# Minibinder design against an archaeal CheC-like domain

The target is a CheC-like protein domain-containing protein from Archaea.

Target sequence: MIGLHSIEDFGEMELDALKELGNIGVGKAATSLSQMLGRRIEMSVPEAVIVKIPELHKYINAEEMVAGVVTGLEDIENGHSGFLYITFPEKSSKKLAEILLGDSSDEEMVDSTLMEIGNILSSSFCDAAAEMLGIVLLPTPPSFGRDFAIAVIDAVVSQLAEKSDYVVIFETKLEESENEIEALVMLIPNEKFVSYILKLLGMVE

Starting binder sequence: SRKAYLMSQVEGFARQFEAYAKRKKSKGLEEEYEKFLSFFEENYGDDDEDYFEAYDALKALLEKVVKKYQ

Computed backbone of the complex, before any changes:
């Protein structure tokens, strides 16, 4: 297990590698969303942080109701590698449906639209990440939930808690300013995948 | 629609399949890719139930090809 590091021991190098991957992957996803909406989508200044899992509620606005699209990341050679977690505030959900469907009154159609957006973002992320890293990275079929933000993410982090009390999170927002649309995008790699990213980028052996 | 989603996934798999073949310098992988597309078009349609079956079949085929051409 040469080159494998515990998440709690990650430093600037690990976080920079995750930011580089996240920027390229989410940047591609933003371009795809911009093409889908016919509007300019901007990516906010991203952050990469290490969070204690029991304290995750302090990091996320636990009381915010969101529509969440969760996609697993599957490296065909190395297995499960983490999750892509995308949330839409209620206002953004309705605006996206107005743009794409011309109507936001049918919640089921709104949810279907958000899942479609999530699928496009996840596929675009995986394509760019796979190309950057020289791997085959596939998104799973998405999971959808409309709940408090902490409830939506809890199912994701339970698998990660098996090896560590910590997670590492790349976080950014995709924004469209004219309609005040935003989506929170989180890349939550498992420990093995971060170590693998460092190796593939030539930052460690 | 569900069909649009499935086709998006097939296209994504196709892109990654081609990239993998180029990295491994294996021309046999192009033939496996064409067989995969034909199989998908013959066996999976617009049905919601096919969505998860198609994903599992795509993944299983790609895993087999990767193992064969490692």
């Amino acid at each position: 297990m040469i080159g494998l590091h515990s998440i709690e021991d990650f430093g600037e190098m690990e976080l920079d590698a995750l930011k580089e991957l996240g920027n390229i992957g989410v940047g591609k996803a933003a371009t795809s969303l911009s093409q889908m909406l016919g509007r300019r989508i901007e990516m906010s200044v991203p952050e990469a942080v290490i969070v204690k899992i029991p304290e995750l509620h302090k990091y996320i606005n636990a009381e915010e109701m969101v529509a969440g699209v969760v996609t697993g990341l599957e490296d065909i050679e190395n297995g499960h590698s983490g999750f892509l977690y995308i949330t839409f505030p209620e206002k953004s959900s309705k605006k996206l449906a107005e743009i794409l469907l011309g109507d936001s009154s049918d919640e089921e159609m709104v949810d279907s639209t958000l899942m479609e957006i999530g699928n496009i973002l996840s596929s675009s992320f995986c394509d760019a990440a796979a190309e950057m890293l020289g791997i085959v990275l596939l998104p799973t079929p998405p999971s959808f939930g409309r709940d408090f933000a902490i409830a939506v993410i809890d199912a994701v982090v339970s698998q990660l808690a098996e090896k560590s009390d910590y997670v590492v999170i790349f976080e950014t927002k995709l924004e469209e300013s004219e309609n005040e649309i935003e989506a929170l995008v989180m890349l939550i790699p498992n420990e093995k995948f971060v170590s693998y990213i460092l190796k593939l980028l030539g930052m460690v052996e | 629609s569900r069909k649009a989603y499935l086709m998006s996934q097939v296209e994504g798999f196709a892109r990654q399949f081609e990239a993998y073949a180029k990295r491994k310098k294996s021309k046999g992988l192009e033939e496996e890719y064409e067989k995969f597309l034909s199989f998908f078009e013959e066996n999976y349609g617009d049905d919601d139930e096919d969505y998860f079956e198609a994903y599992d079949a795509l993944k299983a085929l790609l895993e087999k090809v990767v193992k064969k051409y490692q």

All structures and effects described here are computed, not measured in experiments.

## Design 1: G12Y

For binding to the target, G12Y is predicted to be harmful. It replaces a glycine in helix 1 with a bulky ring. Neither version can be placed reliably on the target, so contacts cannot explain the loss. The starting binder is kept.

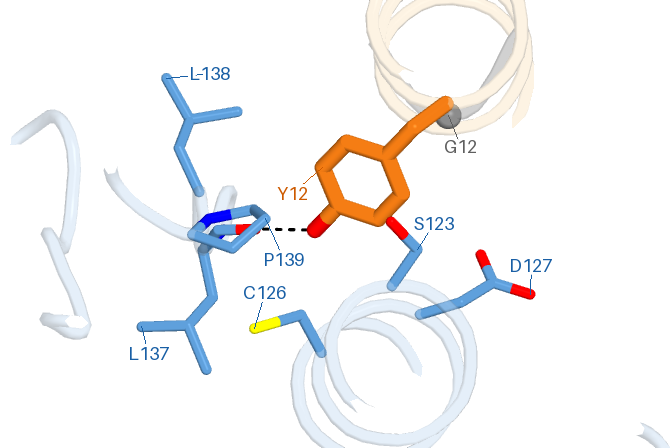
G12Y near target S123, D127 and L138, with the old side chain gray, the new one orange and target residues blue. In every panel, a dashed line is a polar contact in that particular model; some don't hold up in repeat predictions, and the text doesn't count them.

## Design 2: R15V and Y20D

The modelled grip of the R15V/Y20D variant loosens. Helix 1 loses a positive charge and trades a ring for an acid, but the binding position remains uncertain, and neither change can be singled out. Both are dropped.

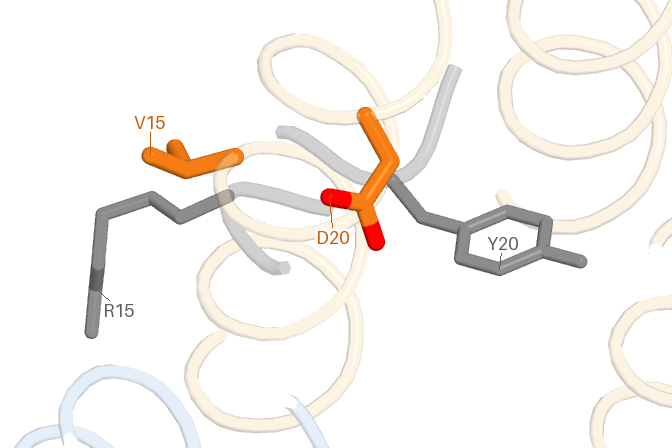
R15V and Y20D, with the old binder laid onto the new pose and no target residue close enough to draw.

## Design 3: L62E

The L62E variant shows better predicted binding. The binder now settles into a defined position, with E62 in helix 3 resting against target I76. A charged residue here may discourage competing arrangements that leucine allows. This becomes the best design so far.

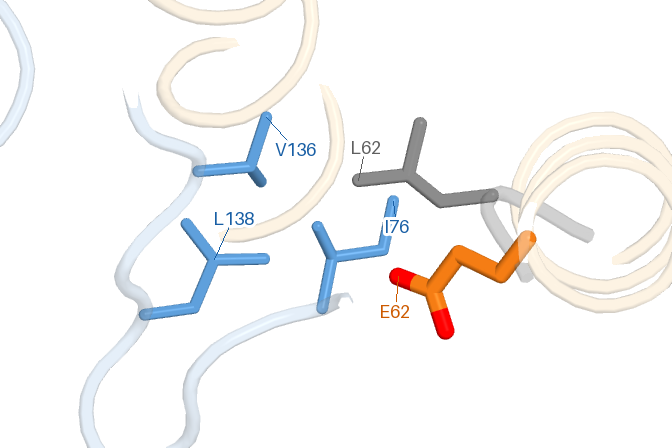
L62E with target I76, V136 and L138.

## Design 4: Y5I and F17V

Together, Y5I and F17V are predicted to be inconsequential. The binder shifts: position 5 leaves target P141 for M115, N119 and P142, while position 17 loses its faint contact with target V136. Hydrogen bonds form to target E116 and N119 as those to P139, D127 and E77 disappear, so gains may offset losses. Neither change is kept.

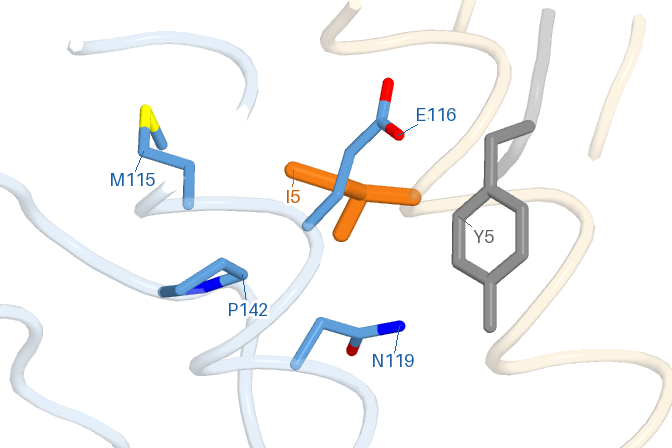
Y5I with target M115, E116, N119 and P142, the old binder laid onto the new pose.

## Design 5: Q9R

With Q9R, the computed grip neither tightens nor loosens. Like glutamine, this helix 1 arginine lies against target L138 and hydrogen-bonds to the P139 backbone. Both it and binder K59 gain salt bridges to target E74, but burying charges costs hydration, which may cancel the benefit. Q9 stays.

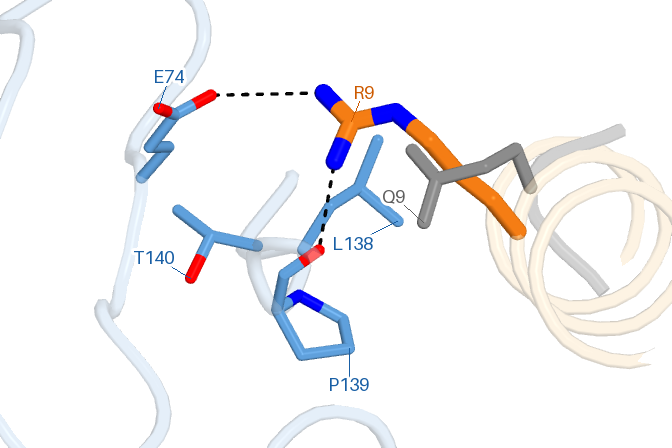
Q9R with target E74, L138, P139 and T140.

## Design 6: Q9E

The Q9E variant shows poorer predicted binding, and its placement becomes unreliable. Glutamine and arginine can both donate a hydrogen bond to the target's P139 backbone, whereas charged glutamate cannot and may also be repelled by target E74. The change is dropped.

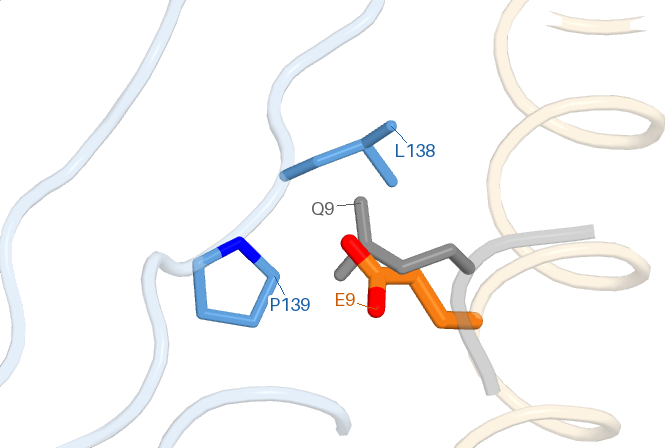
Q9E with target L138 and P139, the variant laid onto the earlier pose.

## Design 7: K3H and Y20L

For predicted binding, K3H with Y20L is strongly beneficial. Both lie in helix 1, where position 3 stays clear of the target. Y20 touches target I76, E77, I135 and V136 and hydrogen-bonds to E77, while the smaller L20 touches only V136.

The binder shifts, bringing its Y5 from target P141 to N119, its K35 against target I76 and its E32 near target E77. Binder Q9 and Q16 lose their hydrogen bonds to target P139 and D127. Leucine may let the helices seat better, though its effect is not isolated. Both changes join L62E in the best design so far.

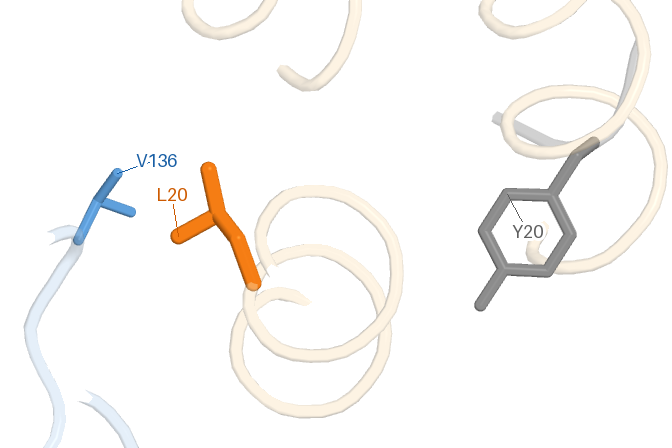
Y20L with target V136, the old binder laid onto the new pose.

## Design 8: F13L and E32S

The modelled grip of the F13L/E32S variant loosens sharply, and no dependable placement remains. The changes remove a helix 1 ring that covers target L138 and a helix 2 charge beside target E77. Lost hydrophobic contact is a plausible cause, but either change could be responsible. Both are dropped.

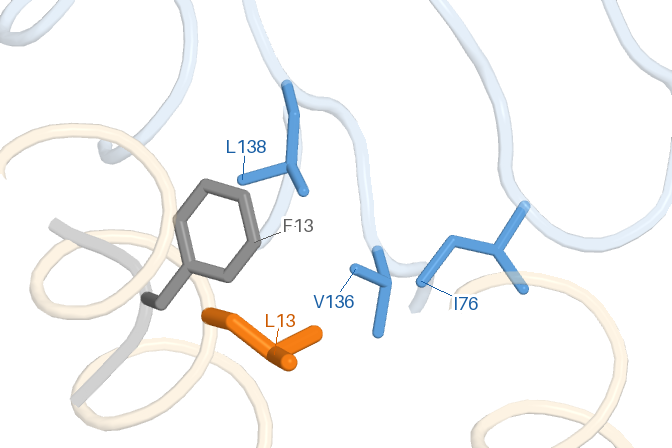
F13L with target I76, V136 and L138.

## Design 9: K67R

The K67R variant shows better predicted binding. Neither residue at this helix 3 position holds a lasting contact with the target, so the interface does not explain the gain. K67R is added to the best design so far.

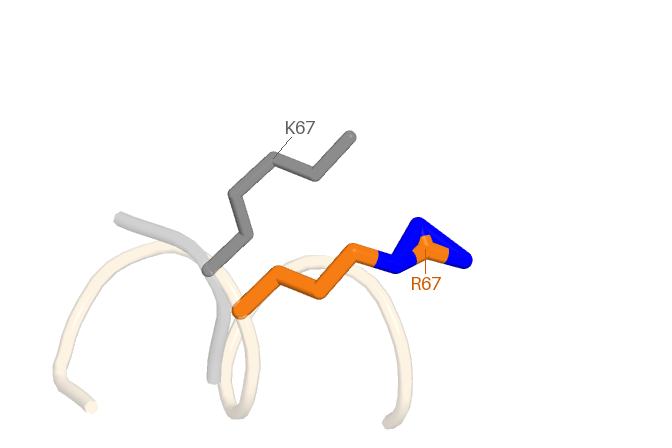
K67R, with no target residue near enough to draw.

## Design 10: Y5F and D50A

For binding, Y5F with D50A is predicted to be harmful. The ring at position 5 moves from target N119 to T140 and P141, while position 50 in helix 3 remains off the interface. Binder Q9 and Q16 regain hydrogen bonds, but F13 and Q16 lose contact with target L138, which may matter more. Neither change is kept.

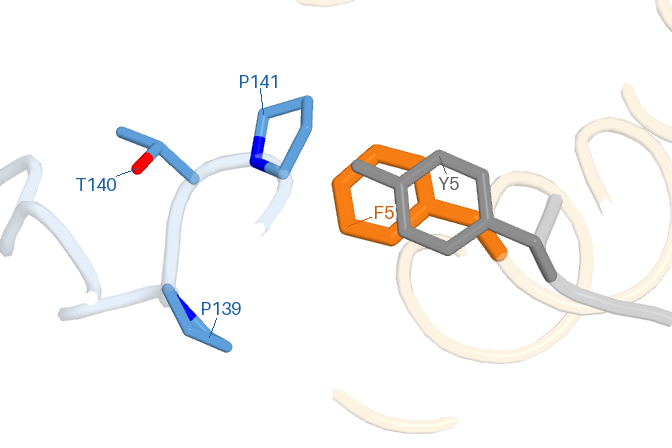
Y5F with target P139, T140 and P141, the old binder laid onto the new pose.

## Design 11: E32M

With E32M, the computed grip loosens greatly. Removing a negative charge beside target E77 might seem helpful, yet methionine only grazes target V136 and the binder shifts. Binder F13 leaves target L138, and R15 loses its hydrogen bond to target S123. Glutamate may help maintain the binder's orientation despite the like charges, and it stays.

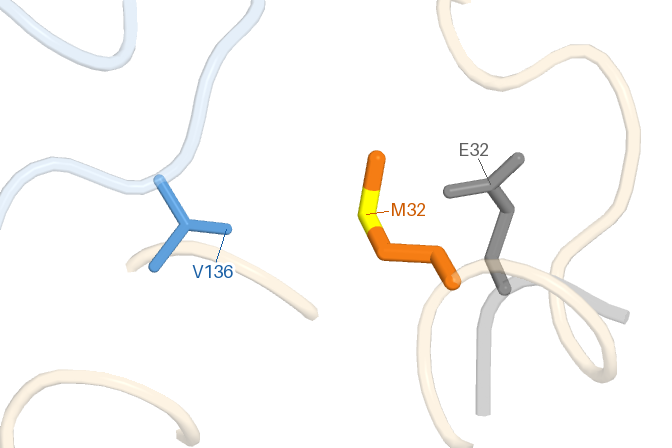
E32M with target V136, the old binder laid onto the new pose.

## Design 12: Y44R

The Y44R variant shows much poorer predicted binding. In helix 2, Y44 hydrogen-bonds to the target's P139 backbone and leans against P141, whereas arginine does neither. The binder shifts and loses contacts with target N119, L137 and L138, suggesting that the rigid ring and its hydroxyl act as an anchor. Y44 is retained.

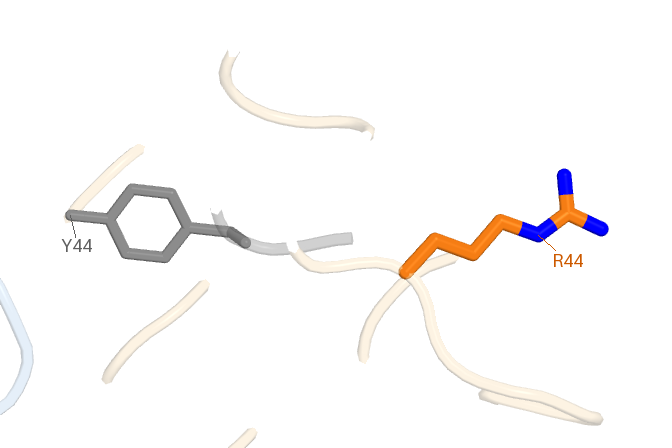
Y44R, with the old binder laid onto the new pose and no target residue within drawing range.

## Design 13: E49D

For binding, E49D is predicted to be harmful. This helix 3 position is off the interface, yet binder Q16, R23 and F36 lose contact with target L138, I135 and V136, respectively, while contacts with A130 and T140 appear. Aspartate generally suits helices less well, so the effect may pass through the fold. E49 stays.

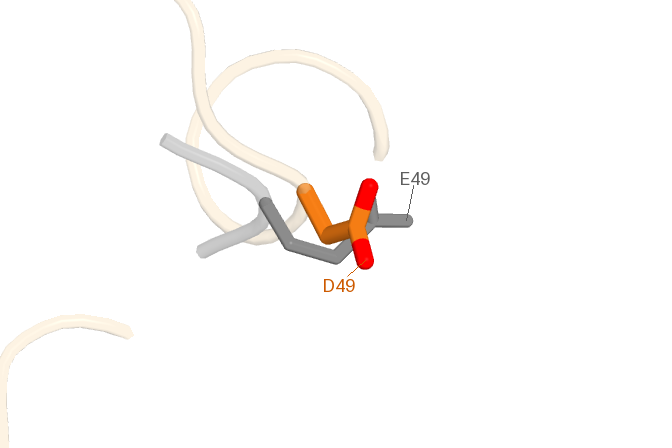
E49D, with no target residue close enough to show.

## Design 14: F52R

The modelled grip of the F52R variant loosens markedly. Neither side chain engages the target, but a charge replacing this helix 3 ring may disturb the binder's own packing. Binder Q16 trades contact with target L137 and L138 for a hydrogen bond to D127, and binder R23 loses its bond to the target's G134 backbone. The change is dropped.

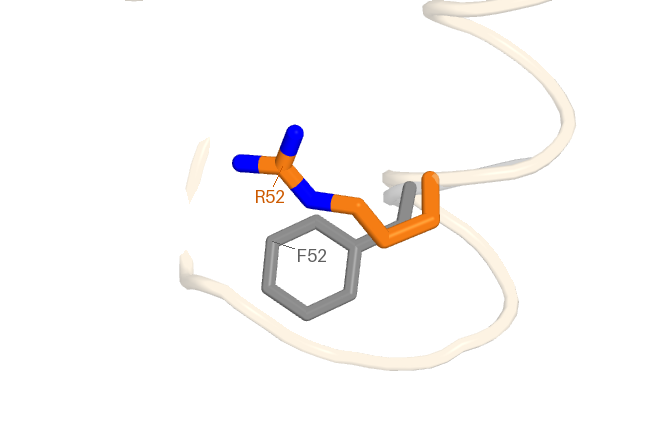
F52R, with no target residue near enough to draw.

## Design 15: L20F and D48E

The L20F/D48E variant shows far poorer predicted binding and cannot be placed with confidence. Binder L20 sits against target V136, while loop residue D48 is off the interface. A large ring at position 20 may crowd the site, consistent with the gain when tyrosine is replaced in design 7, but D48E could also contribute. Both are discarded.

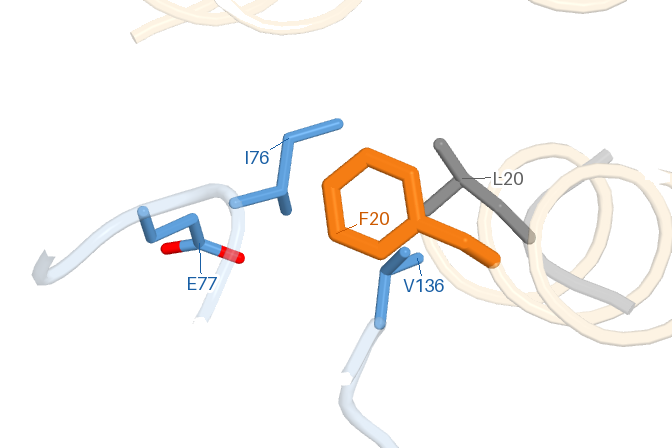
L20F with target I76, E77 and V136.

## Design 16: E11A and F52R

Together, E11A and F52R are predicted to be very harmful. Neither position touches the target steadily, yet the binder shifts, losing contacts with target N119, S123 and L138. F52R alone already causes a large loss, and E11A in helix 1 does not rescue it. Neither is kept.

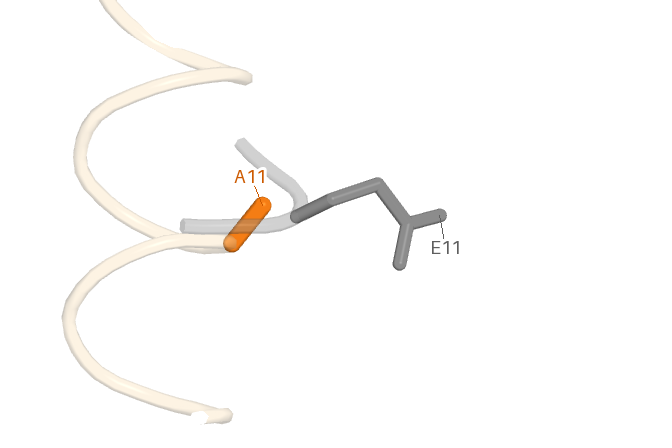
E11A, with no target residue close enough to draw.

## Design 17: Y5F

With Y5F alone, the computed grip loosens considerably. Phenylalanine still touches target N119 and also reaches P141 and P142, but binder R15, R23 and F36 lose interactions with target S123, I135 and V136, respectively. No hydrogen bond from tyrosine's hydroxyl to the target is seen, so why its removal costs so much is unclear. Y5 stays.

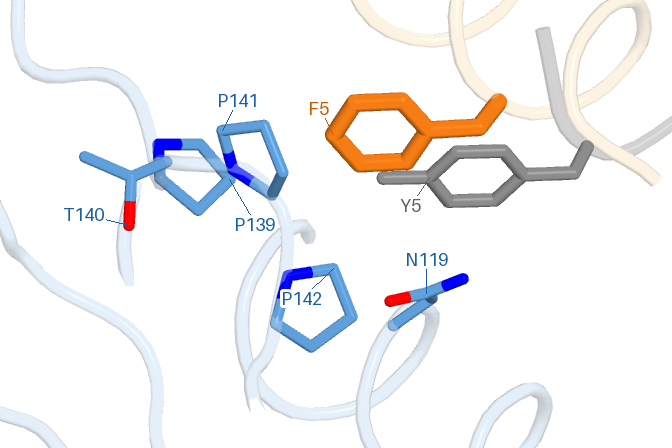
Y5F with target N119, P139, T140, P141 and P142.

## The best design and what the target favors

The best design overall is design 9, carrying K3H, Y20L, L62E and K67R. It has a confidently modelled interface and far better predicted binding than the start.

Final binder sequence: SRHAYLMSQVEGFARQFEALAKRKKSKGLEEEYEKFLSFFEENYGDDDEDYFEAYDALKALEEKVVRKYQ

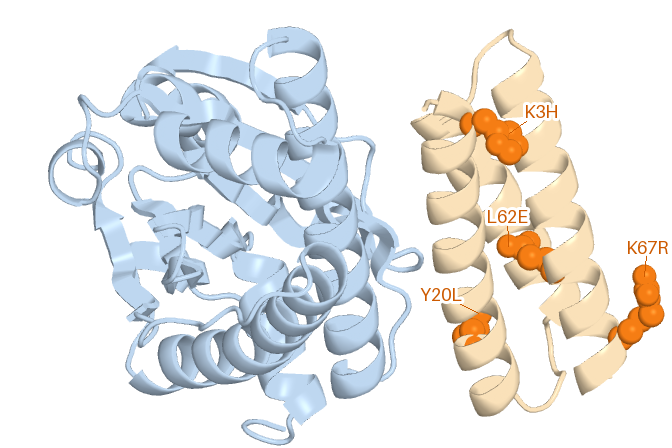
The final complex, with the target pale blue, the binder pale orange and changed side chains as orange spheres.

The predictions favor hydrophobic cover over the target strand around L138 and the neighboring loop residues I76 and V136. The binder supplies this through aromatic F13, F36 and F39 and the smaller L20, while Q16 lies along target V136 to L138.

Polar groups secure this patch. Binder R23, Q16 and Y44 hydrogen-bond to the target backbone at G134, L137 and P139, respectively. Positive side chains meet the target's acids: R15 pairs with D127 and also bonds to S123, and K35 pairs with E77. Tyrosine is favored over phenylalanine at binder position 5, beside target N119, and over arginine at 44.

The predictions argue against glutamate at binder position 9, methionine at 32 and, less certainly, a large ring at 20. Positions off the interface matter too, with E49, F52 and R67 favored. Extra salt bridges or relief of an apparent charge clash need not improve predicted binding, and changes that pull the binder off target L138 tend to weaken it.